A tryptophan, the only one in the sequence, sat in a loop of the target, a TrkA C-terminal domain-containing protein from Alkalibacterium. The surrounding surface combined methionines, a valine and a tyrosine with a loop rich in aspartates.

Target sequence: MLQKKIHQIPKVFEGEVIEFEVSVEPDSDLDGMMARYLRLPYGSKLVKVRRHNNEFIPHQDTVFWSGDELFFTADSGFVSEVKKQLDKLN

The starting design was an 88-residue minibinder with three helices: DYRILYEIYEREFNRYLPIAEALLREVGGSAESREVLENAKDTFERARARIEEGADPGGIALALRAIRKIKRLVEFLEKEVERLRAQQ

Modelled complex:
Amino acid sequence: MLQKKIHQIPKVFEGEVIEFEVSVEPDSDLDGMMARYLRLPYGSKLVKVRRHNNEFIPHQDTVFWSGDELFFTADSGFVSEVKKQLDKLN
Amino acid sequence: DYRILYEIYEREFNRYLPIAEALLREVGGSAESREVLENAKDTFERARARIEEGADPGGIALALRAIRKIKRLVEFLEKEVERLRAQQ
């Protein structure tokens, strides 16, 4: 009797995703930071930047400046922690 | 004593400043990297001004932020120099 191994592929549940923005404050840690150095909690992403009424998708060498609006998504269960960590930087 | 702590941070920032300038010269100085350096220097200048008006935690926080900015820049530039030298 041949027994076959059943491979369980973990199913990633995408819960409700919350969008929010953070404005970069003058002289904050975010002011003058390259995107590569922004450490985000699991379940969150930086999805776009608005600068002088233009929106663009950041890459790792993008530098944030005072007055930039940073747009994030986060799984609803992590939004509070993500905002808390961003407040420490801002 | 915030004045003593500020003096420690001032020495640390000033240690990185010539290193950052030398690295910028070696990589050819991207506009972005020079703007990051100038932003770090501006942040440190504001820390100094605040400490001179009355040493407080806010001035210390600004000095620490400036140090983090310049250290991150130096780390990045060191990697860029290594990459460019490997291409020669």

All structures and effects on binding described here were computational estimates, and none was tested by experiment. Each round altered the binder and compared the result with the baseline, the best design up to that point.

The first round made the swap Y16L in helix 1, and the variant was predicted to bind more strongly than the starting design. The start could not be placed on the target with confidence, and the new leucine had no lasting contact with it. Any benefit was presumably indirect, perhaps through the packing of the binder's own helices. Y16L became the baseline.

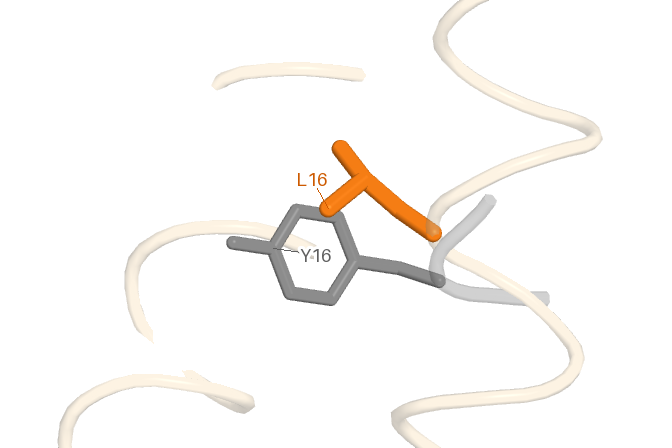
Y16L, with no target residue near enough to draw; in the close-ups the old side chain is gray, the new one orange and target residues blue. Dashes in these pictures mark polar contacts in a single prediction; the text follows the consensus of the predictions, so the two can differ.

Modelled in complex with the target, the V36I variant appeared to be a much stronger binder. This helix 2 valine had rested against target M34 and V63, and isoleucine, one carbon larger, also reached W65, probably filling the hydrophobic patch more fully. Elsewhere, binder N39 began to pack against and hydrogen-bond to target D31, and binder R46 met target D27, although binder F76 lost touch with target Y37. The swap was carried forward.

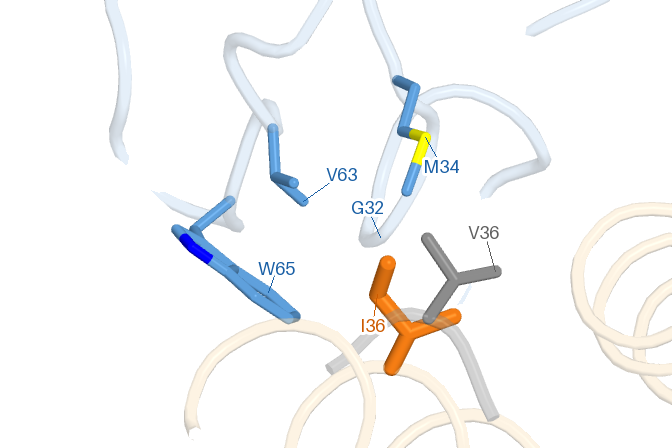
V36I with target G32, M34, V63 and W65.

For predicted binding, F76Y in helix 3 was very harmful. The phenylalanine had lain against target M34, and tyrosine kept that contact while adding target Y37. The contacts therefore did not explain the loss, though a hydroxyl can be costly to bury without a partner. F76 stayed.

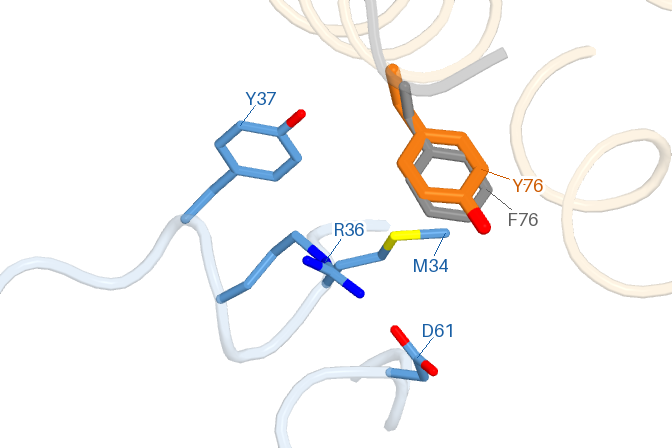
F76Y with target M34, R36, Y37 and D61.

The modelled interaction of the N39D variant lost strength against the baseline. In helix 2, the asparagine had hydrogen-bonded to target D31 and packed against both D31 and W65. Aspartate held no stable contact, and the binder took a different pose. Exchanging an amide for a carboxylate removed a hydrogen-bond donor and probably set two negative charges against each other. The swap was dropped.

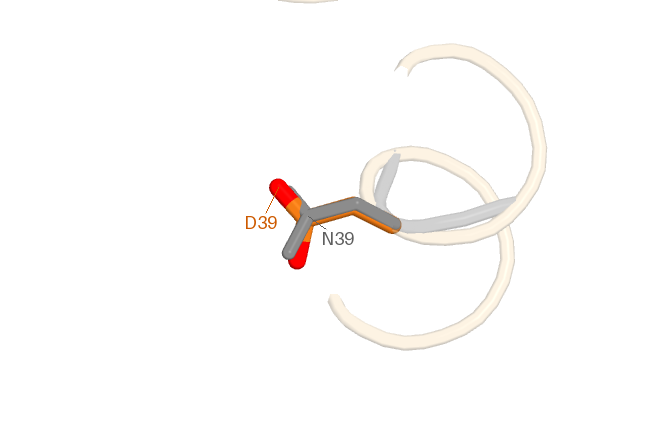
N39D, with the old binder laid onto the new pose and no target residue close enough to draw.

When R72I was introduced in helix 3, the computed verdict was severe impairment. The arginine had lain against target Y37, whereas the variant had no reliable placement. A short, branched isoleucine probably lacked the reach to meet the ring, and it gave up a positive charge near an acidic loop. R72 was retained.

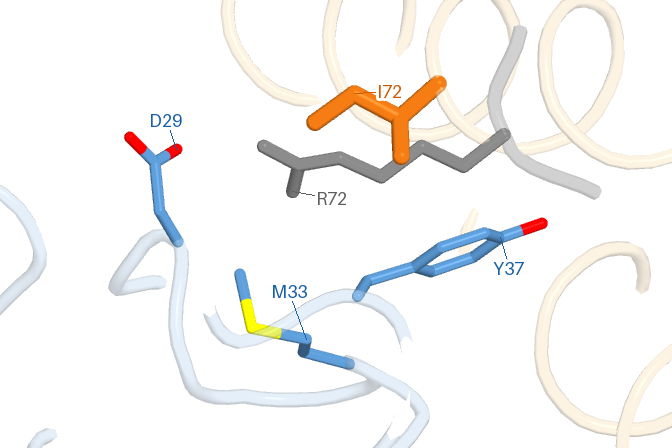
R72I with target D29, M33 and Y37.

R68Y, also in helix 3, was expected to weaken the complex greatly. The arginine had formed a salt bridge with target D29, and with tyrosine the binder could not be docked confidently. A neutral aromatic ring was apparently no substitute for the charge pair, and the baseline stood.

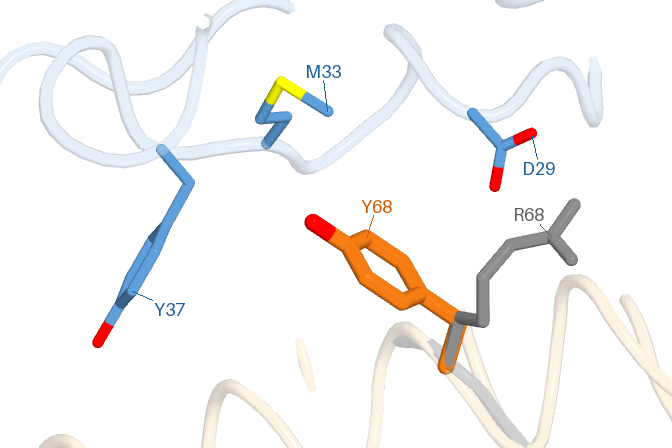
R68Y, laid onto the earlier design's pose, with target D29, M33 and Y37.

Set against the baseline, the T43N variant was predicted to be a far weaker binder. The helix 2 threonine had hydrogen-bonded to target D27, but asparagine kept no consistent contact and the pose changed. Both side chains can donate hydrogen bonds, so the length and geometry of threonine seemed to matter beyond its polarity. T43 was kept.

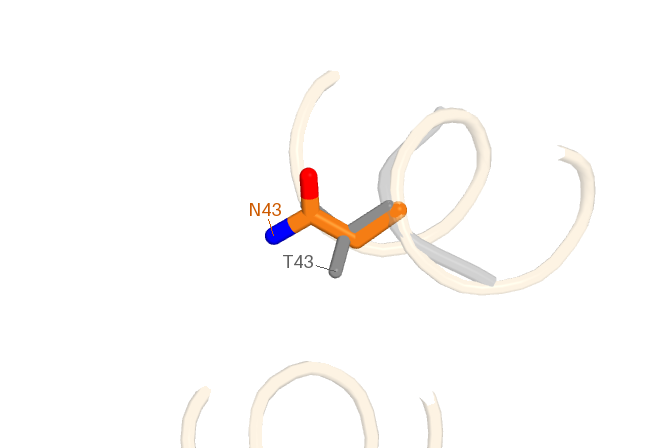
T43N, with the old binder laid onto the new pose and no target residue within drawing range.

In the model, the E35L variant seemed a stronger binder. Glutamate and leucine at this helix 2 position both packed against target W65, so the partner was unchanged. Leucine probably offered the indole ring a better nonpolar surface, while also removing a negative charge near an acidic site. It joined Y16L and V36I in the baseline.

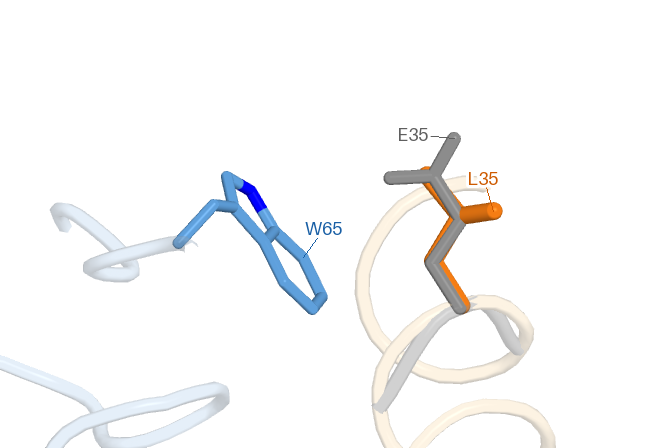
E35L beside target W65.

For computed binding, R65E in helix 3 was highly damaging. The binder's arginine had hydrogen-bonded to the backbone of target D27 and packed against S28. Glutamate sustained neither contact, and the binder sat differently. A carboxylate cannot donate to a backbone carbonyl, and the nearby aspartates probably repelled it. The swap was rejected.

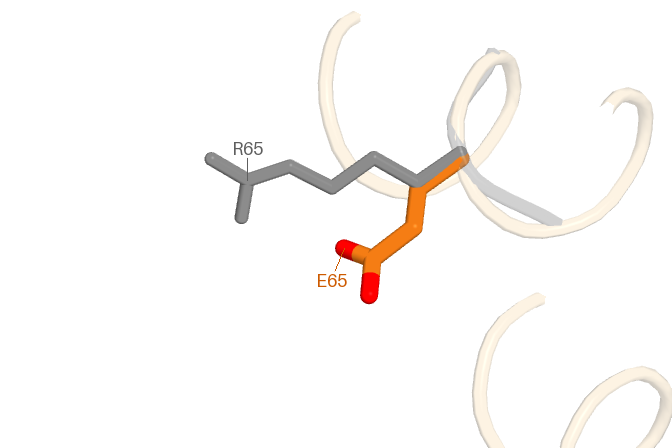
R65E, with the old binder laid onto the new pose and no target residue near enough to show.

The predicted interaction of the S33E variant kept roughly the strength of the baseline. Neither side chain at this helix 2 position engaged the target steadily, which may explain why the added charge was tolerated. Binder F76 picked up a contact with target R36, to no evident benefit, and the baseline was left as it was.

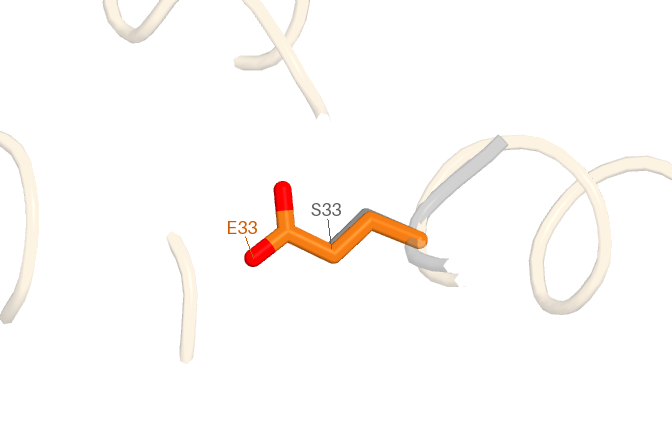
S33E, with no target residue close enough to draw.

With N39H introduced, the prediction was a large impairment. Histidine preserved the asparagine's hydrogen bond to target D31 and its packing on D31 and W65, and it also bonded to the D31 backbone. Binder F76 gained target R36, while binder R46 lost target D27. These changes did not readily account for so large a drop, although the bulkier ring may have disturbed the fit along helix 2. N39 remained.

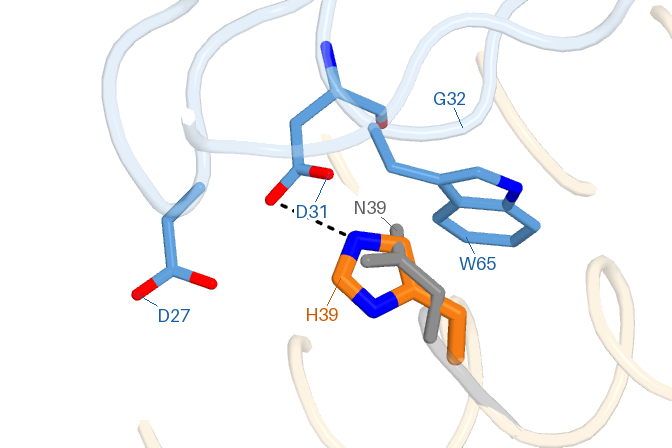
N39H with target D27, D31, G32 and W65.

I36E was expected to weaken the complex severely. The isoleucine had been nestled among target M34, V63 and W65, and with glutamate no dependable binding arrangement emerged. Burying a charge in that patch was probably costly, in keeping with the earlier gain from a larger hydrophobic residue. I36 stayed.

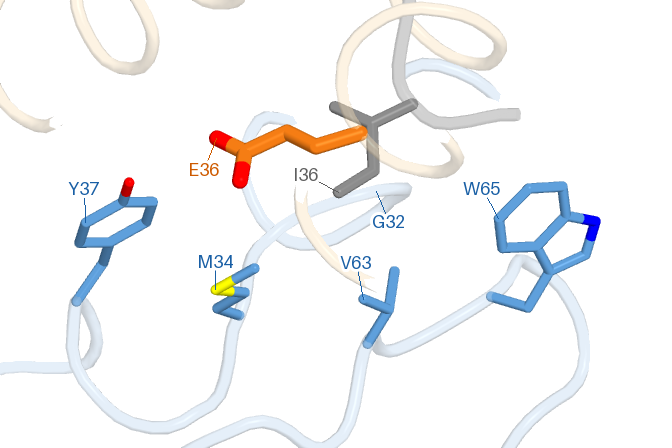
I36E with target G32, M34, Y37, V63 and W65.

Compared with the baseline, the R68Q variant was a weaker predicted binder. Glutamine only grazed target D29, where arginine had made a salt bridge, and the bridge from binder K69 to target D31 also disappeared. A long polar side chain seemed less disruptive than tyrosine, but it could not supply the charge. The swap was discarded.

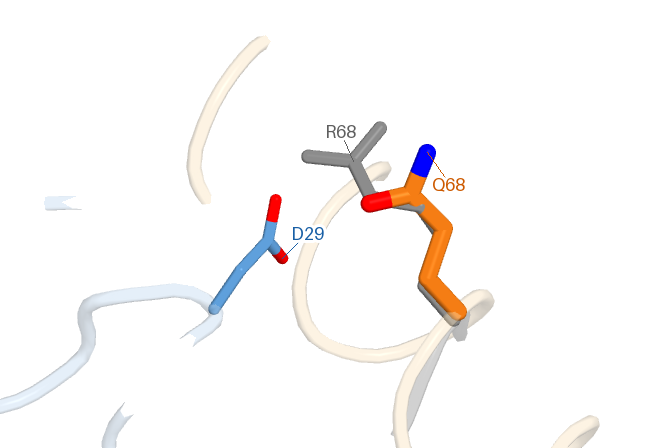
R68Q beside target D29.

Modelled with the target, the E32L variant appeared far weaker. The helix 2 glutamate had packed against target V63, and the leucine variant had no trustworthy pose. Leucine might seem a natural partner for valine, and the contacts left the result unexplained. The gain from the same substitution at binder position 35 did not transfer, and E32 was kept.

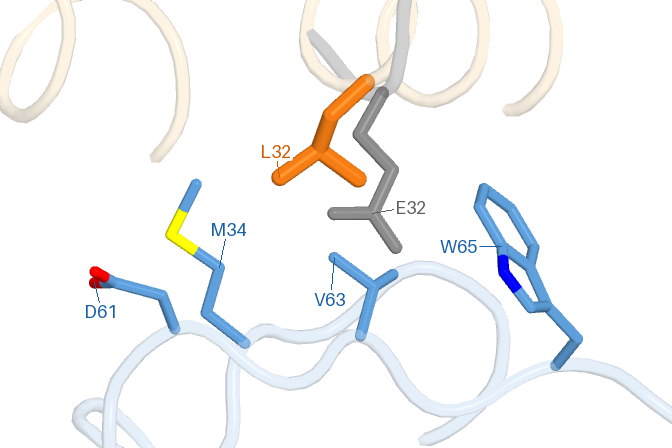
E32L, laid onto the earlier design's pose, with target M34, D61, V63 and W65.

For predicted binding, R68V was very detrimental. Valine had neither the length nor the charge for the salt bridge to target D29, and the binder's placement became uncertain. Aromatic, polar and aliphatic replacements had now all fared worse than arginine, which pointed to the charge pair as their shared loss. R68 was retained.

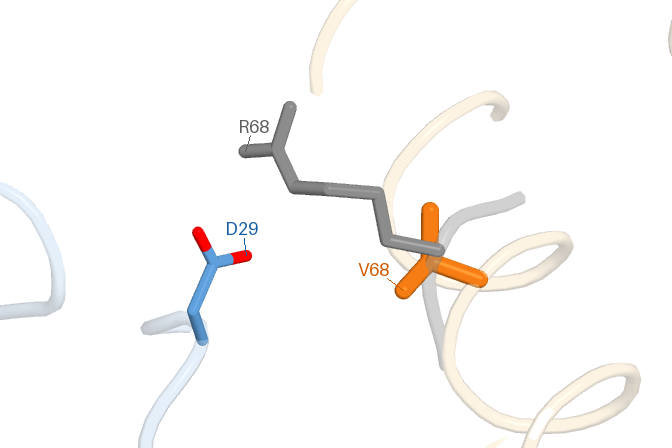
R68V beside target D29.

The computed interaction of the S33E+L64E variant gained strength over the baseline. Neither position, in helices 2 and 3 respectively, made sustained contact with the target before or after. Binder F76 again reached target R36, as it had with S33E alone. Since that single swap had been neutral, the gain seemed to require L64E, by itself or in combination, but the contacts offered no mechanism. Both swaps were carried forward.

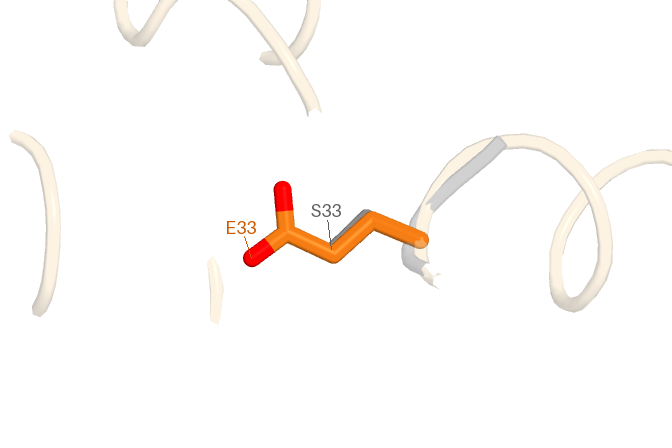
S33E from the S33E+L64E variant, with no target residue near enough to draw.

When K69R was introduced in helix 3, the modelled result was a major impairment. The lysine had formed a salt bridge with target D31 and hydrogen-bonded to the backbone of S28 and D31, whereas the arginine variant could not be positioned reliably. Because the charge was conserved, the loop apparently suited a compact ammonium group better than a broad, flat guanidinium. K69 stayed.

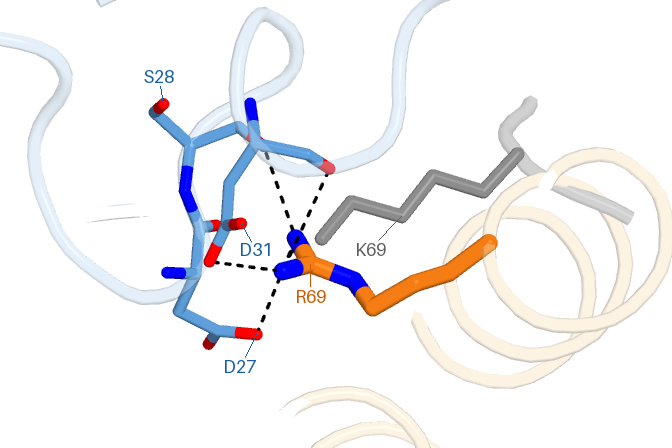
K69R with target D27, S28 and D31.

R25E+V81A was expected to leave the strength of the complex essentially unchanged. These positions, in helices 1 and 3, had no persistent contact with the target in either form, consistent with their apparent tolerance of change. The pair was not adopted.

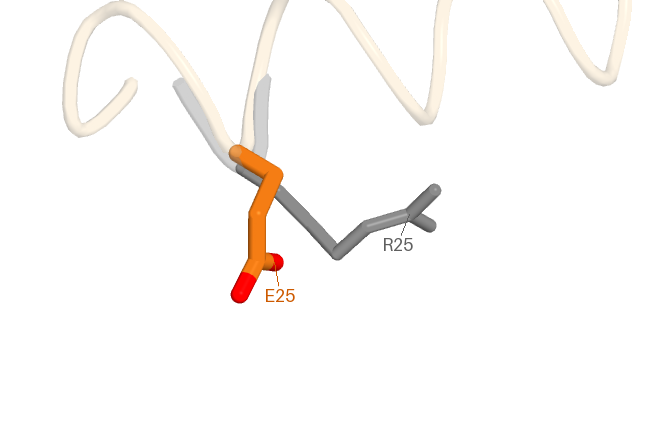
R25E from the R25E+V81A variant, with no target residue close enough to show.

The best design overall therefore carried Y16L+S33E+E35L+V36I+L64E. It had a confidently modelled interface and was predicted to bind far more strongly than the start.

Final sequence: DYRILYEIYEREFNRLLPIAEALLREVGGSAEERLILENAKDTFERARARIEEGADPGGIALAERAIRKIKRLVEFLEKEVERLRAQQ

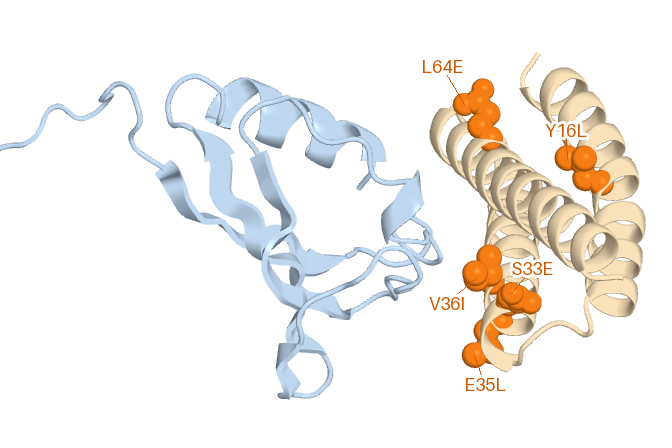
The whole final complex, with the target pale blue, the binder pale orange and side chains that differ from the start as orange spheres.

For this target, the predictions favored a binder that covered the hydrophobic patch and met the acidic loop with well-fitted polar groups. On the patch, binder I36 packed among target M34, V63 and W65, with L35 against W65 and E32 against V63. Binder F76 lay on target M34, R36 and Y37. Positions 35 and 36 preferred hydrophobic aliphatic side chains, while glutamate was preferred to leucine at 32 and phenylalanine to tyrosine at 76.

Along the loop, the models favored small neutral hydrogen-bond donors on helix 2, with binder N39 facing target D31 and T43 facing D27. Binder R46 and L62 also met D27, by a salt bridge and by packing respectively, though neither was varied. Helix 3 needed long, positively charged side chains: R65 for the target's D27 backbone, R68 for D29, K69 for D31 and the nearby backbone, and R72 for the D29 backbone, M33 and Y37. The predictions argued against acidic residues at binder positions 36, 39 and 65, and against losing the charge at 68 or 72. They also disfavored enlarging N39, T43 or K69, even with side chains of similar chemistry.